Side-chain preferences at a nanobody interface with an AraC-type DNA-binding protein

The starting design was a 122-residue nanobody modelled against an AraC-type DNA-binding protein from Burkholderiales, with all three of its complementarity-determining regions (CDRs) resting on a surface of helices and loops. All structures and binding outcomes described here were computed, and none was measured.

Target sequence: MANDARLLRIAGALLADPARRWSLQAWADWAGLSSRSLSRRFVAETSLRFTAWTQRVRLLRSLEWLADGQPVTRVALELGYDSVSAFIALFKRERGRTPAAYFGRQAAPVGHSGPKLT

Starting design: QVQLQESGGGLVQAGGSLRLSCAASGNTFRITRSGWYRQAPGKEREFVASISTLRDTEYADSVKGRFTISRDNAKNTVYLQMNSLKPEDTAVYYCAVREAGSGEYPDDYSYWGQGTQVTVSS

Predicted complex (target, then binder):
Amino acid sequence: MANDARLLRIAGALLADPARRWSLQAWADWAGLSSRSLSRRFVAETSLRFTAWTQRVRLLRSLEWLADGQPVTRVALELGYDSVSAFIALFKRERGRTPAAYFGRQAAPVGHSGPKLT
Amino acid sequence: QVQLQESGGGLVQAGGSLRLSCAASGNTFRITRSGWYRQAPGKEREFVASISTLRDTEYADSVKGRFTISRDNAKNTVYLQMNSLKPEDTAVYYCAVREAGSGEYPDDYSYWGQGTQVTVSS
Repeated sequence: MANDARLLRIAGALLADPARRWSLQAWADWAGLSSRSLSRRFVAETSLRFTAWTQRVRLLRSLEWLADGQPVTRVALELGYDSVSAFIALFKRERGRTPAAYFGRQAAPVGHSGPKLT
Repeated sequence: QVQLQESGGGLVQAGGSLRLSCAASGNTFRITRSGWYRQAPGKEREFVASISTLRDTEYADSVKGRFTISRDNAKNTVYLQMNSLKPEDTAVYYCAVREAGSGEYPDDYSYWGQGTQVTVSS
């Protein structure tokens, strides 16, 4: 965990609202750092680049929400994806299976008019 | 277009409670987070609390333990229960909502209410 109070503030805010798509500059401005300092300190304290860390947080939160039974469409929207297919592809790449397969949910039958994904 | 209707403000004695409501109408599907901000005279607008449609919450340190944000997704309505009110909570309280894919900085909410006055007397 980061020791710098400003980094802890950023991490806490992202954990509380993982849908945030703020740029590195916006996070730095919000926490009272330069973006260069944020980038360097974040790697030094966490061993991850800031953007890699934020992606891991979003994936972790997606696992929690899906395990809780939240619809894949809502989860994708909350994480800022324009398309459910894009979220499913990312999830499959990172976890090896689609969200439905990973959590054992029944898929709608092929050719059936299933839930609208809008 | 999303339209916000705030209610529940008023005058209350220190130590009292108020409950603010913010009803969203219109094209609400893309709303991902709703929150409350407040602004006292001569001060900058400050964050109070927010809640996602998945019920993740965030609170300003100054209100933790005293204020509770909640939502009714069926009614597209967000509530702020304010307990143990202090004179320093006196402000205009603004409801705000964020749509998916919103901007790159903290206060970039897509729609804002017109505000409701909360006055806490000693």

Residues are numbered sequentially along each chain, without an antibody numbering scheme. In CDR1, binder F29 and T32 lay against target L77, while binder R33 formed a salt bridge with target D17 and a hydrogen bond to the backbone of target A16. In CDR2, binder T53 hydrogen-bonded to target R74 and E78, and binder L54 sat among target W65, Q70, R74 and E78. Binder D56 and E58 paired with target R61 and R20, respectively. From CDR3, binder R98 made a second salt bridge to target D17, and binder Y105 and P106 met target W22. Each round altered the best binder so far, called the parent sequence, and was judged against it.

1. The first round introduced T53N+E58Y, which was predicted to worsen binding greatly. In the parent sequence, T53 bonded to target R74 and E78, and E58 paired with target R20. Asparagine places its polar groups differently from threonine, and tyrosine lacks glutamate's charge, so both CDR2 attachments may have suffered. The variant could not be placed reliably on the target and was discarded.

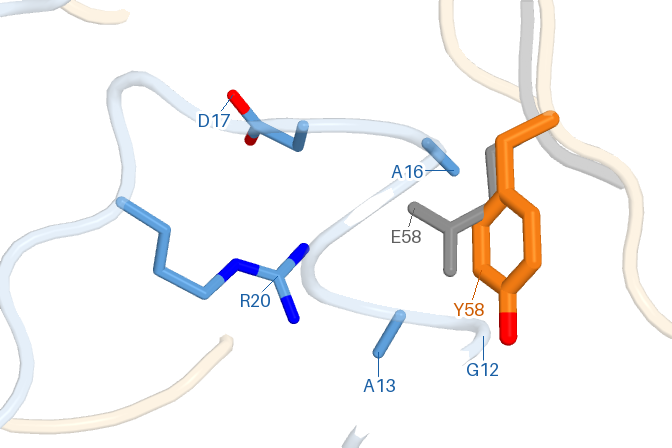
E58Y near target A16, D17 and R20, with the old side chain in gray, the new one in orange and target residues in blue. Dashes in these pictures mark polar contacts in a single prediction; only those that persist from model to model count as bonds in the text.

2. Compared with the parent sequence, R33K+E104Y was modelled as binding far more weakly. No dependable pose emerged. Binder E104 in CDR3 had only grazed the target, whereas R33 had engaged both target A16 and D17. Lysine keeps the charge but lacks arginine's branched array of hydrogen-bond donors, a plausible though unisolated cause of the loss.

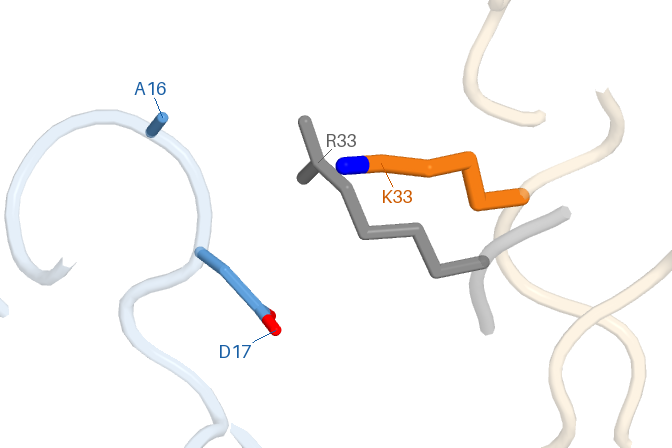
R33K beside target A16 and D17.

3. The predicted outcome of R33N+Y105F was a large loss of binding, with the nanobody's position left uncertain. Binder Y105 had hydrogen-bonded to target W22 through its backbone, which phenylalanine could in principle also do. Suspicion therefore fell on the short, neutral asparagine, which could not reproduce the salt bridge to target D17.

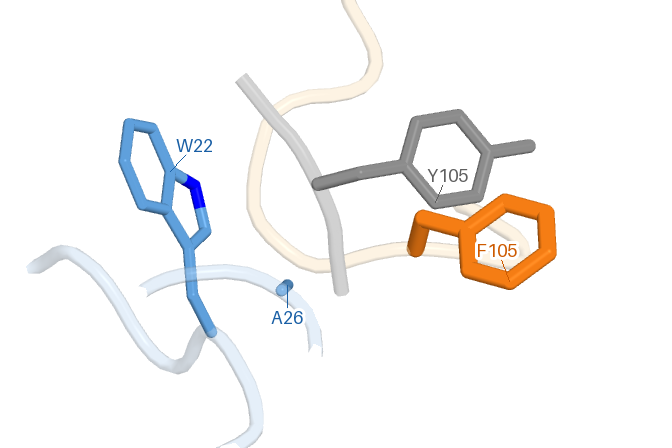
Y105F laid onto the parent's pose, near target W22 and A26.

4. Taken as a pair, I31K+L54I appeared to disfavor binding strongly in the prediction. Binder I31 had offered a backbone hydrogen bond to target R74, and L54 had nestled between that residue and target W65. Lysine may have brought an unwelcome positive charge near the arginine, or isoleucine's branching may have fitted poorly. Without a trustworthy structure, these possibilities could not be separated.

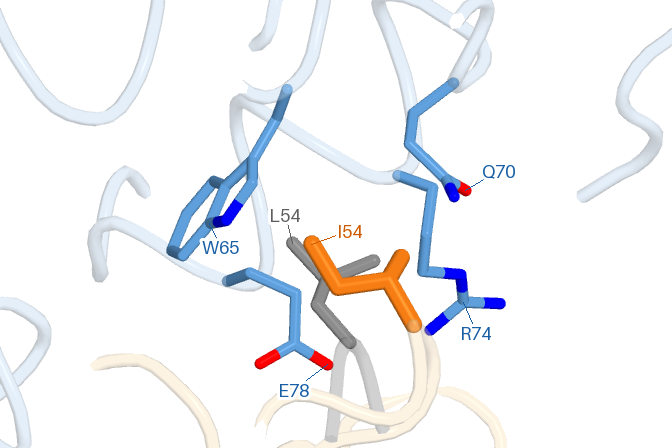
L54I among target W65, Q70, R74 and E78.

5. T53R+E58Q made predicted binding weaker. Binder R53 lay against target R74, exchanging threonine's hydrogen bonds to target R74 and E78 for a close approach of like charges. Binder Q58 lost the salt bridge to target R20 and only brushed target A16. Both substitutions removed complementary polar contacts, so either could have contributed, and neither was kept.

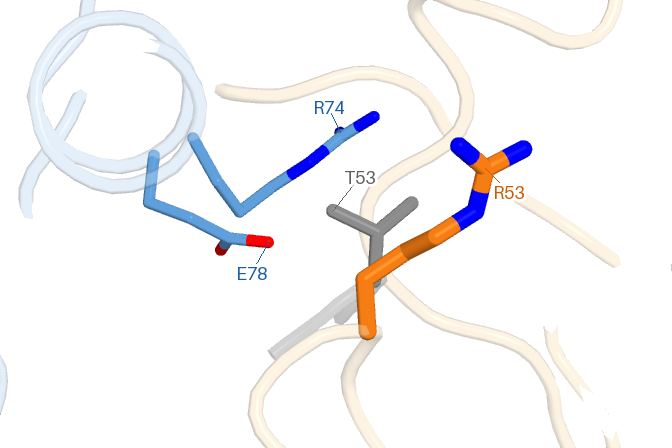
T53R next to target R74 and E78.

6. Next came R33Q+Y105R, which was computed to worsen binding severely. The model settled on no credible arrangement. Glutamine can donate hydrogen bonds but cannot replace the charge that binder R33 presented to target D17. All three replacements of R33 had thus accompanied large losses, suggesting a need for arginine, although each came with another substitution.

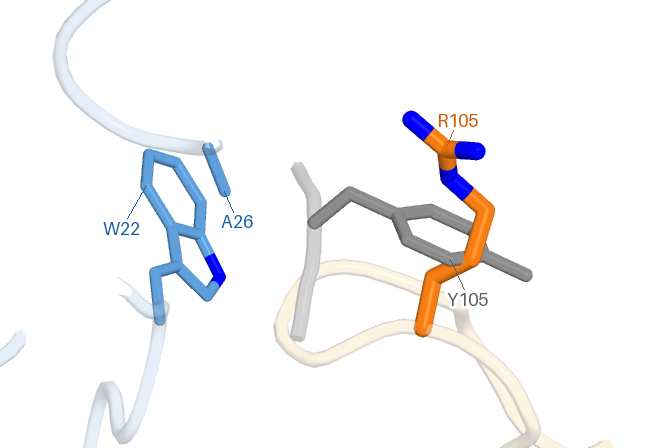
Y105R superimposed on the parent's pose, with target W22 and A26.

7. Against the parent sequence, R30Y+L54V was roughly equivalent in predicted binding. Binder Y30 in CDR1 rested on target L77, which R30 had scarcely reached. The smaller V54 kept target W65, Q70 and E78 but lost target R74. Elsewhere, CDR3 gave up a contact with target L77 and a hydrogen bond to target W22, while binder R98 no longer crowded the like-charged target R20. Gains and losses may have cancelled, and the parent sequence was retained.

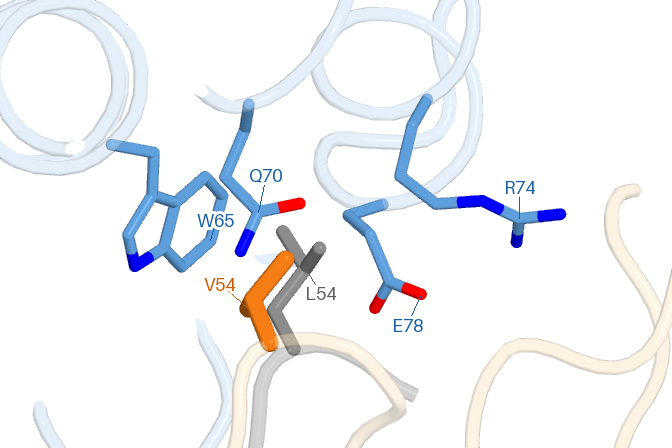
L54V with target W65, Q70, R74 and E78.

8. The computed outcome of F29Y+T32K was a steep loss of binding. Both original CDR1 residues had leaned on target L77, with T32 also touching target E78. Adding a hydroxyl and a long, charged side chain may have spoiled the packing around the leucine, but the variant's pose was too uncertain to confirm this.

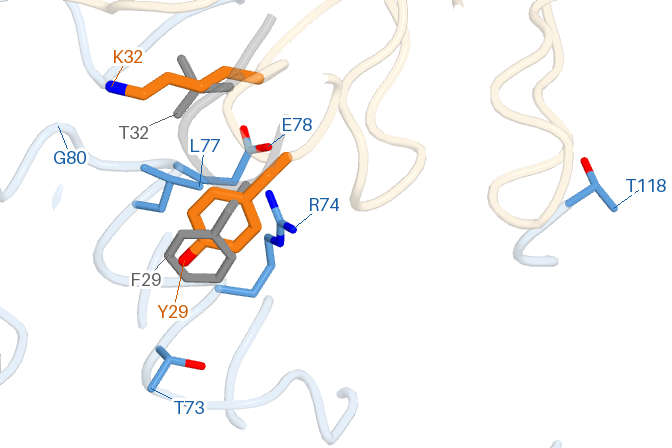
F29Y+T32K near target R74, L77 and E78.

9. Taken together, F29E+E58Q appeared to disfavor modelled binding heavily, and no reliable complex was obtained. Glutamate put a charge where the binder's phenyl ring had covered the hydrophobic target L77, while glutamine again removed the charge facing target R20. Either change could have loosened the interface.

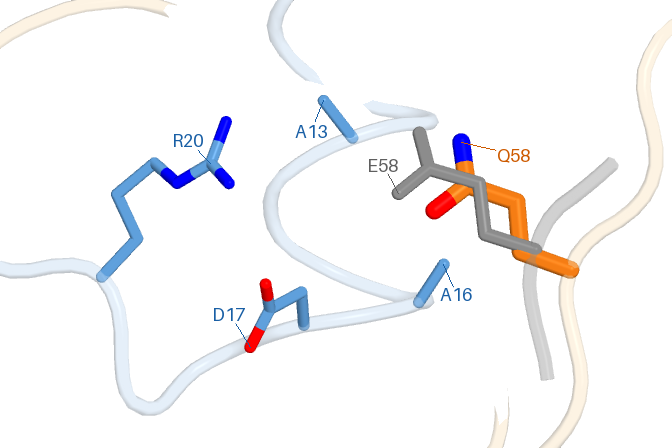
E58Q beside target A13, A16, D17 and R20.

10. L54F+Y105E made predicted binding much stronger. Binder F54 retained leucine's contacts with target W65, Q70, R74 and E78 and also reached target V75, suggesting that the flat ring filled this site more completely. Binder E105 lost the backbone hydrogen bond to target W22 and hardly met it. Elsewhere, binder R30 gained a salt bridge to target D82, while binder D56 and E58 ceased to pack against target W65 and A16, respectively. The ring offered the readiest explanation, but its effect was not isolated. Both substitutions entered the parent sequence.

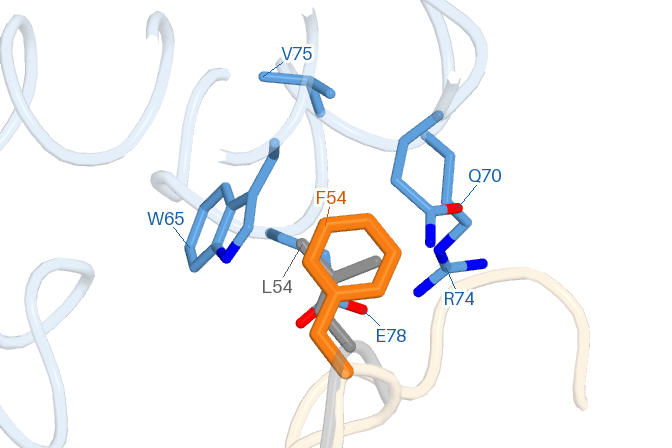
L54F among target W65, Q70, R74, V75 and E78.

11. The following round brought D56L+E104W, which was predicted to improve binding. Binder L56 traded a salt bridge with target R61 for packing against target A16, P18, R61 and W65, a largely nonpolar patch that plausibly suited leucine. Binder W104 lay on target R21, which glutamate had only skimmed. New hydrogen bonds joined binder S52 and the F54 backbone to target E78, and the backbone of binder G101 to that of target G80, while binder I31 lost its bond to target R74. Both substitutions were carried forward, their separate contributions unknown.

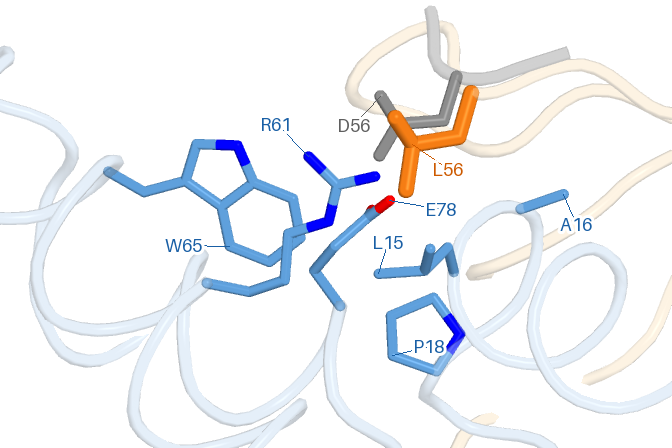
D56L near target A16, P18, R61 and W65.

12. Relative to this new parent sequence, I31Q+F54Q was expected to bind far more weakly. Binder Q31 restored the backbone bond to target R74, and Q54 hydrogen-bonded to target Q70. However, packing at position 54 shrank to target W65 and E78, and the bonds from binder S52 to target E78 and binder T53 to target R74 disappeared. The new polar contacts apparently could not make up for the ring and the network around it.

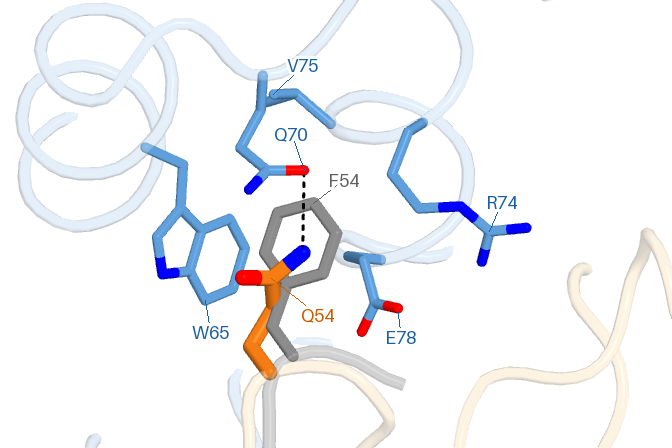
F54Q with target W65, Q70, R74, V75 and E78.

13. The modelled outcome of R30V+S52Y was a large drop in binding, without a well-defined pose. In the parent sequence, R30 by now made only glancing contact with target L77 and D82, whereas S52 in CDR2 hydrogen-bonded to target E78. Tyrosine also carries a hydroxyl, but holds it much farther out on a ring that may have been too bulky here.

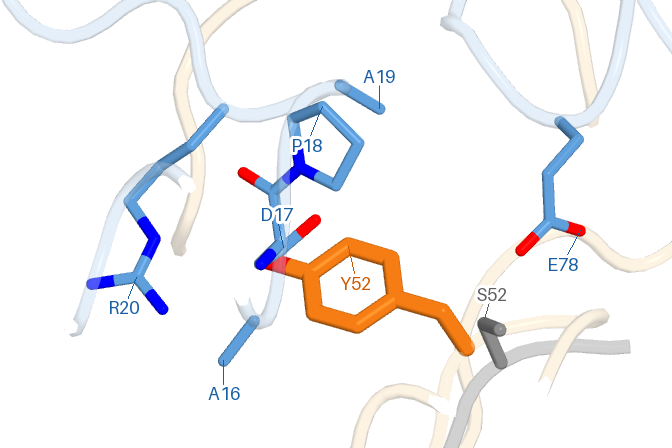
S52Y laid onto the parent's pose, near target A16, D17, P18 and E78.

14. In combination, R98K+G101M appeared to disfavor predicted binding sharply. Binder K98 kept the salt bridge to target D17 but approached the positive target R20. Binder M101 spread over target G80, Y81 and D82, yet lost glycine's backbone bond to target G80. Binder S52 and F54 also lost their hydrogen bonds to target E78. Glycine may have allowed a close CDR3 approach that extra packing could not replace, although the lysine might share responsibility.

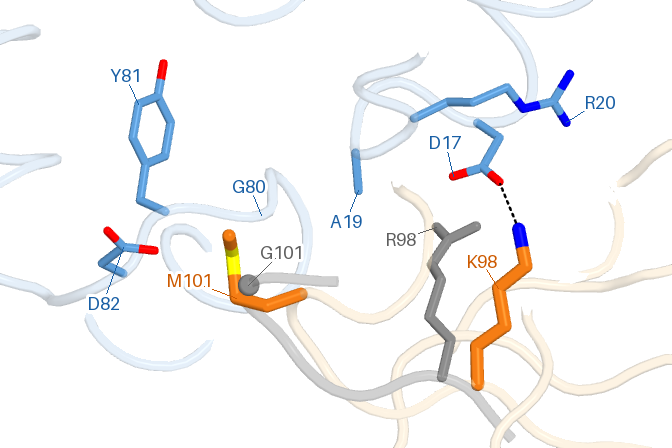
R98K+G101M with target D17, R20, G80, Y81 and D82.

15. F29I+S52L made computed binding much weaker and left no convincing placement of the nanobody. Leucine could not supply serine's hydrogen bond to target E78, and isoleucine, though hydrophobic, offered target L77 a different shape from phenylalanine. Both positions had featured in earlier losses, so neither could be singled out.

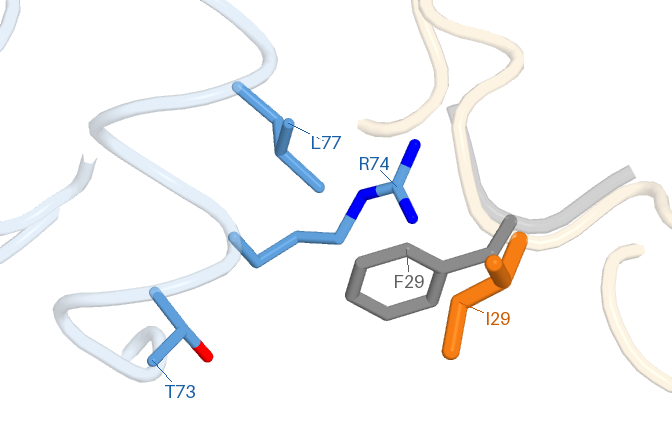
F29I beside target T73, R74 and L77.

16. Another round introduced S52R+A100K, which was predicted to worsen binding drastically. Two small binder residues, S52 at target E78 and A100 of CDR3 on target L77, became long and positively charged. Arginine might in principle have paired with the glutamate, but no secure pose was found. Crowding was a reasonable inference, consistent with the other bulky replacements of S52.

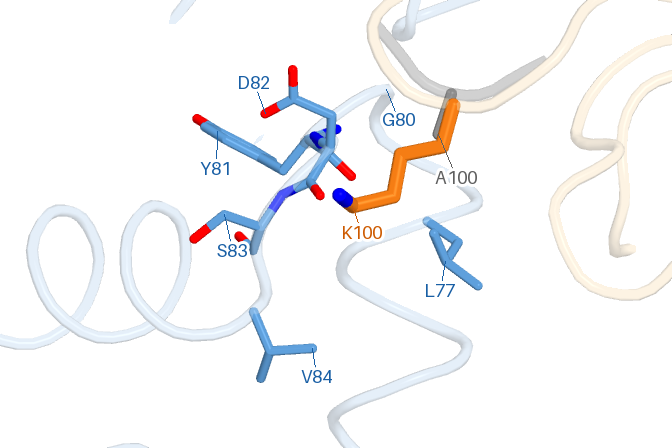
A100K superimposed on the parent's pose, near target L77, G80, Y81 and D82.

17. Set against the parent sequence, F54W+G103S was far weaker in predicted binding. Binder W54 touched the same target residues as phenylalanine, and S103 in CDR3 added a backbone bond to target W22 while keeping that to target R21. Binder I31 also regained its bond to target R74. However, the hydrogen bonds from binder positions 52 and 54 to target E78, and from binder G101 to target G80, were lost. The larger ring may have displaced the loops, though an effect of serine could not be excluded. The parent sequence was kept.

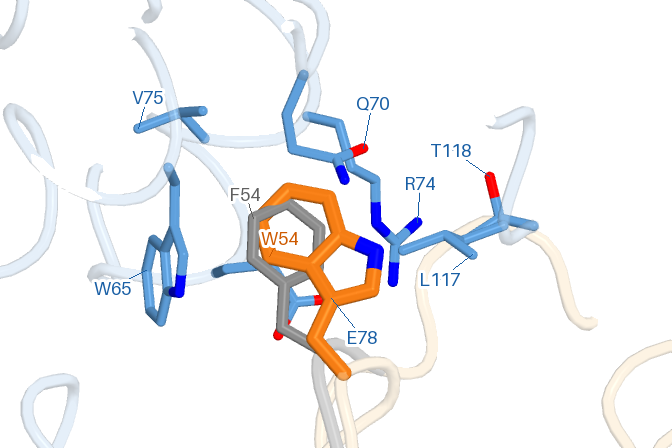
F54W among target W65, Q70, R74, V75 and E78.

The best design overall was that of round 11, carrying L54F+D56L+E104W+Y105E. It was predicted to bind far better than the starting design, and its interface was modelled with confidence.

Final design: QVQLQESGGGLVQAGGSLRLSCAASGNTFRITRSGWYRQAPGKEREFVASISTFRLTEYADSVKGRFTISRDNAKNTVYLQMNSLKPEDTAVYYCAVREAGSGWEPDDYSYWGQGTQVTVSS

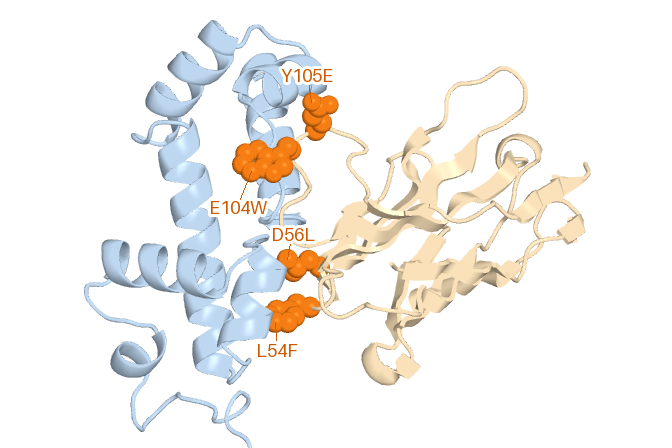
The final complex, with the target in pale blue, the binder in pale orange and the side chains that differ from the start as orange spheres.

Because substitutions always came in pairs, preferences at single positions remained inferences. The predictions favored a hydrophobic centre in CDR2, with phenylalanine at binder position 54 against target W65 and V75, and leucine at 56 against target A16, P18 and W65. Beside these, they favored the small hydroxyl residues S52 and T53 of the binder, bonded to target E78. They also favored keeping binder R33 and R98 at target D17, binder E58 at target R20, and the aromatic F29 and compact T32 and A100 of the binder over target L77. In CDR3, the preferred binder retained G101 for a close backbone approach, placed W104 on target R21, and carried E105, for which the contacts showed no clear role.

The predictions argued against replacing binder R33 even with lysine, adding bulk at 52, 100 or 101, bringing positive charge close to target R74, or exchanging binder F54 for glutamine or the larger tryptophan. On the whole, they favored added packing where the hydrogen bonds around target E78 were preserved.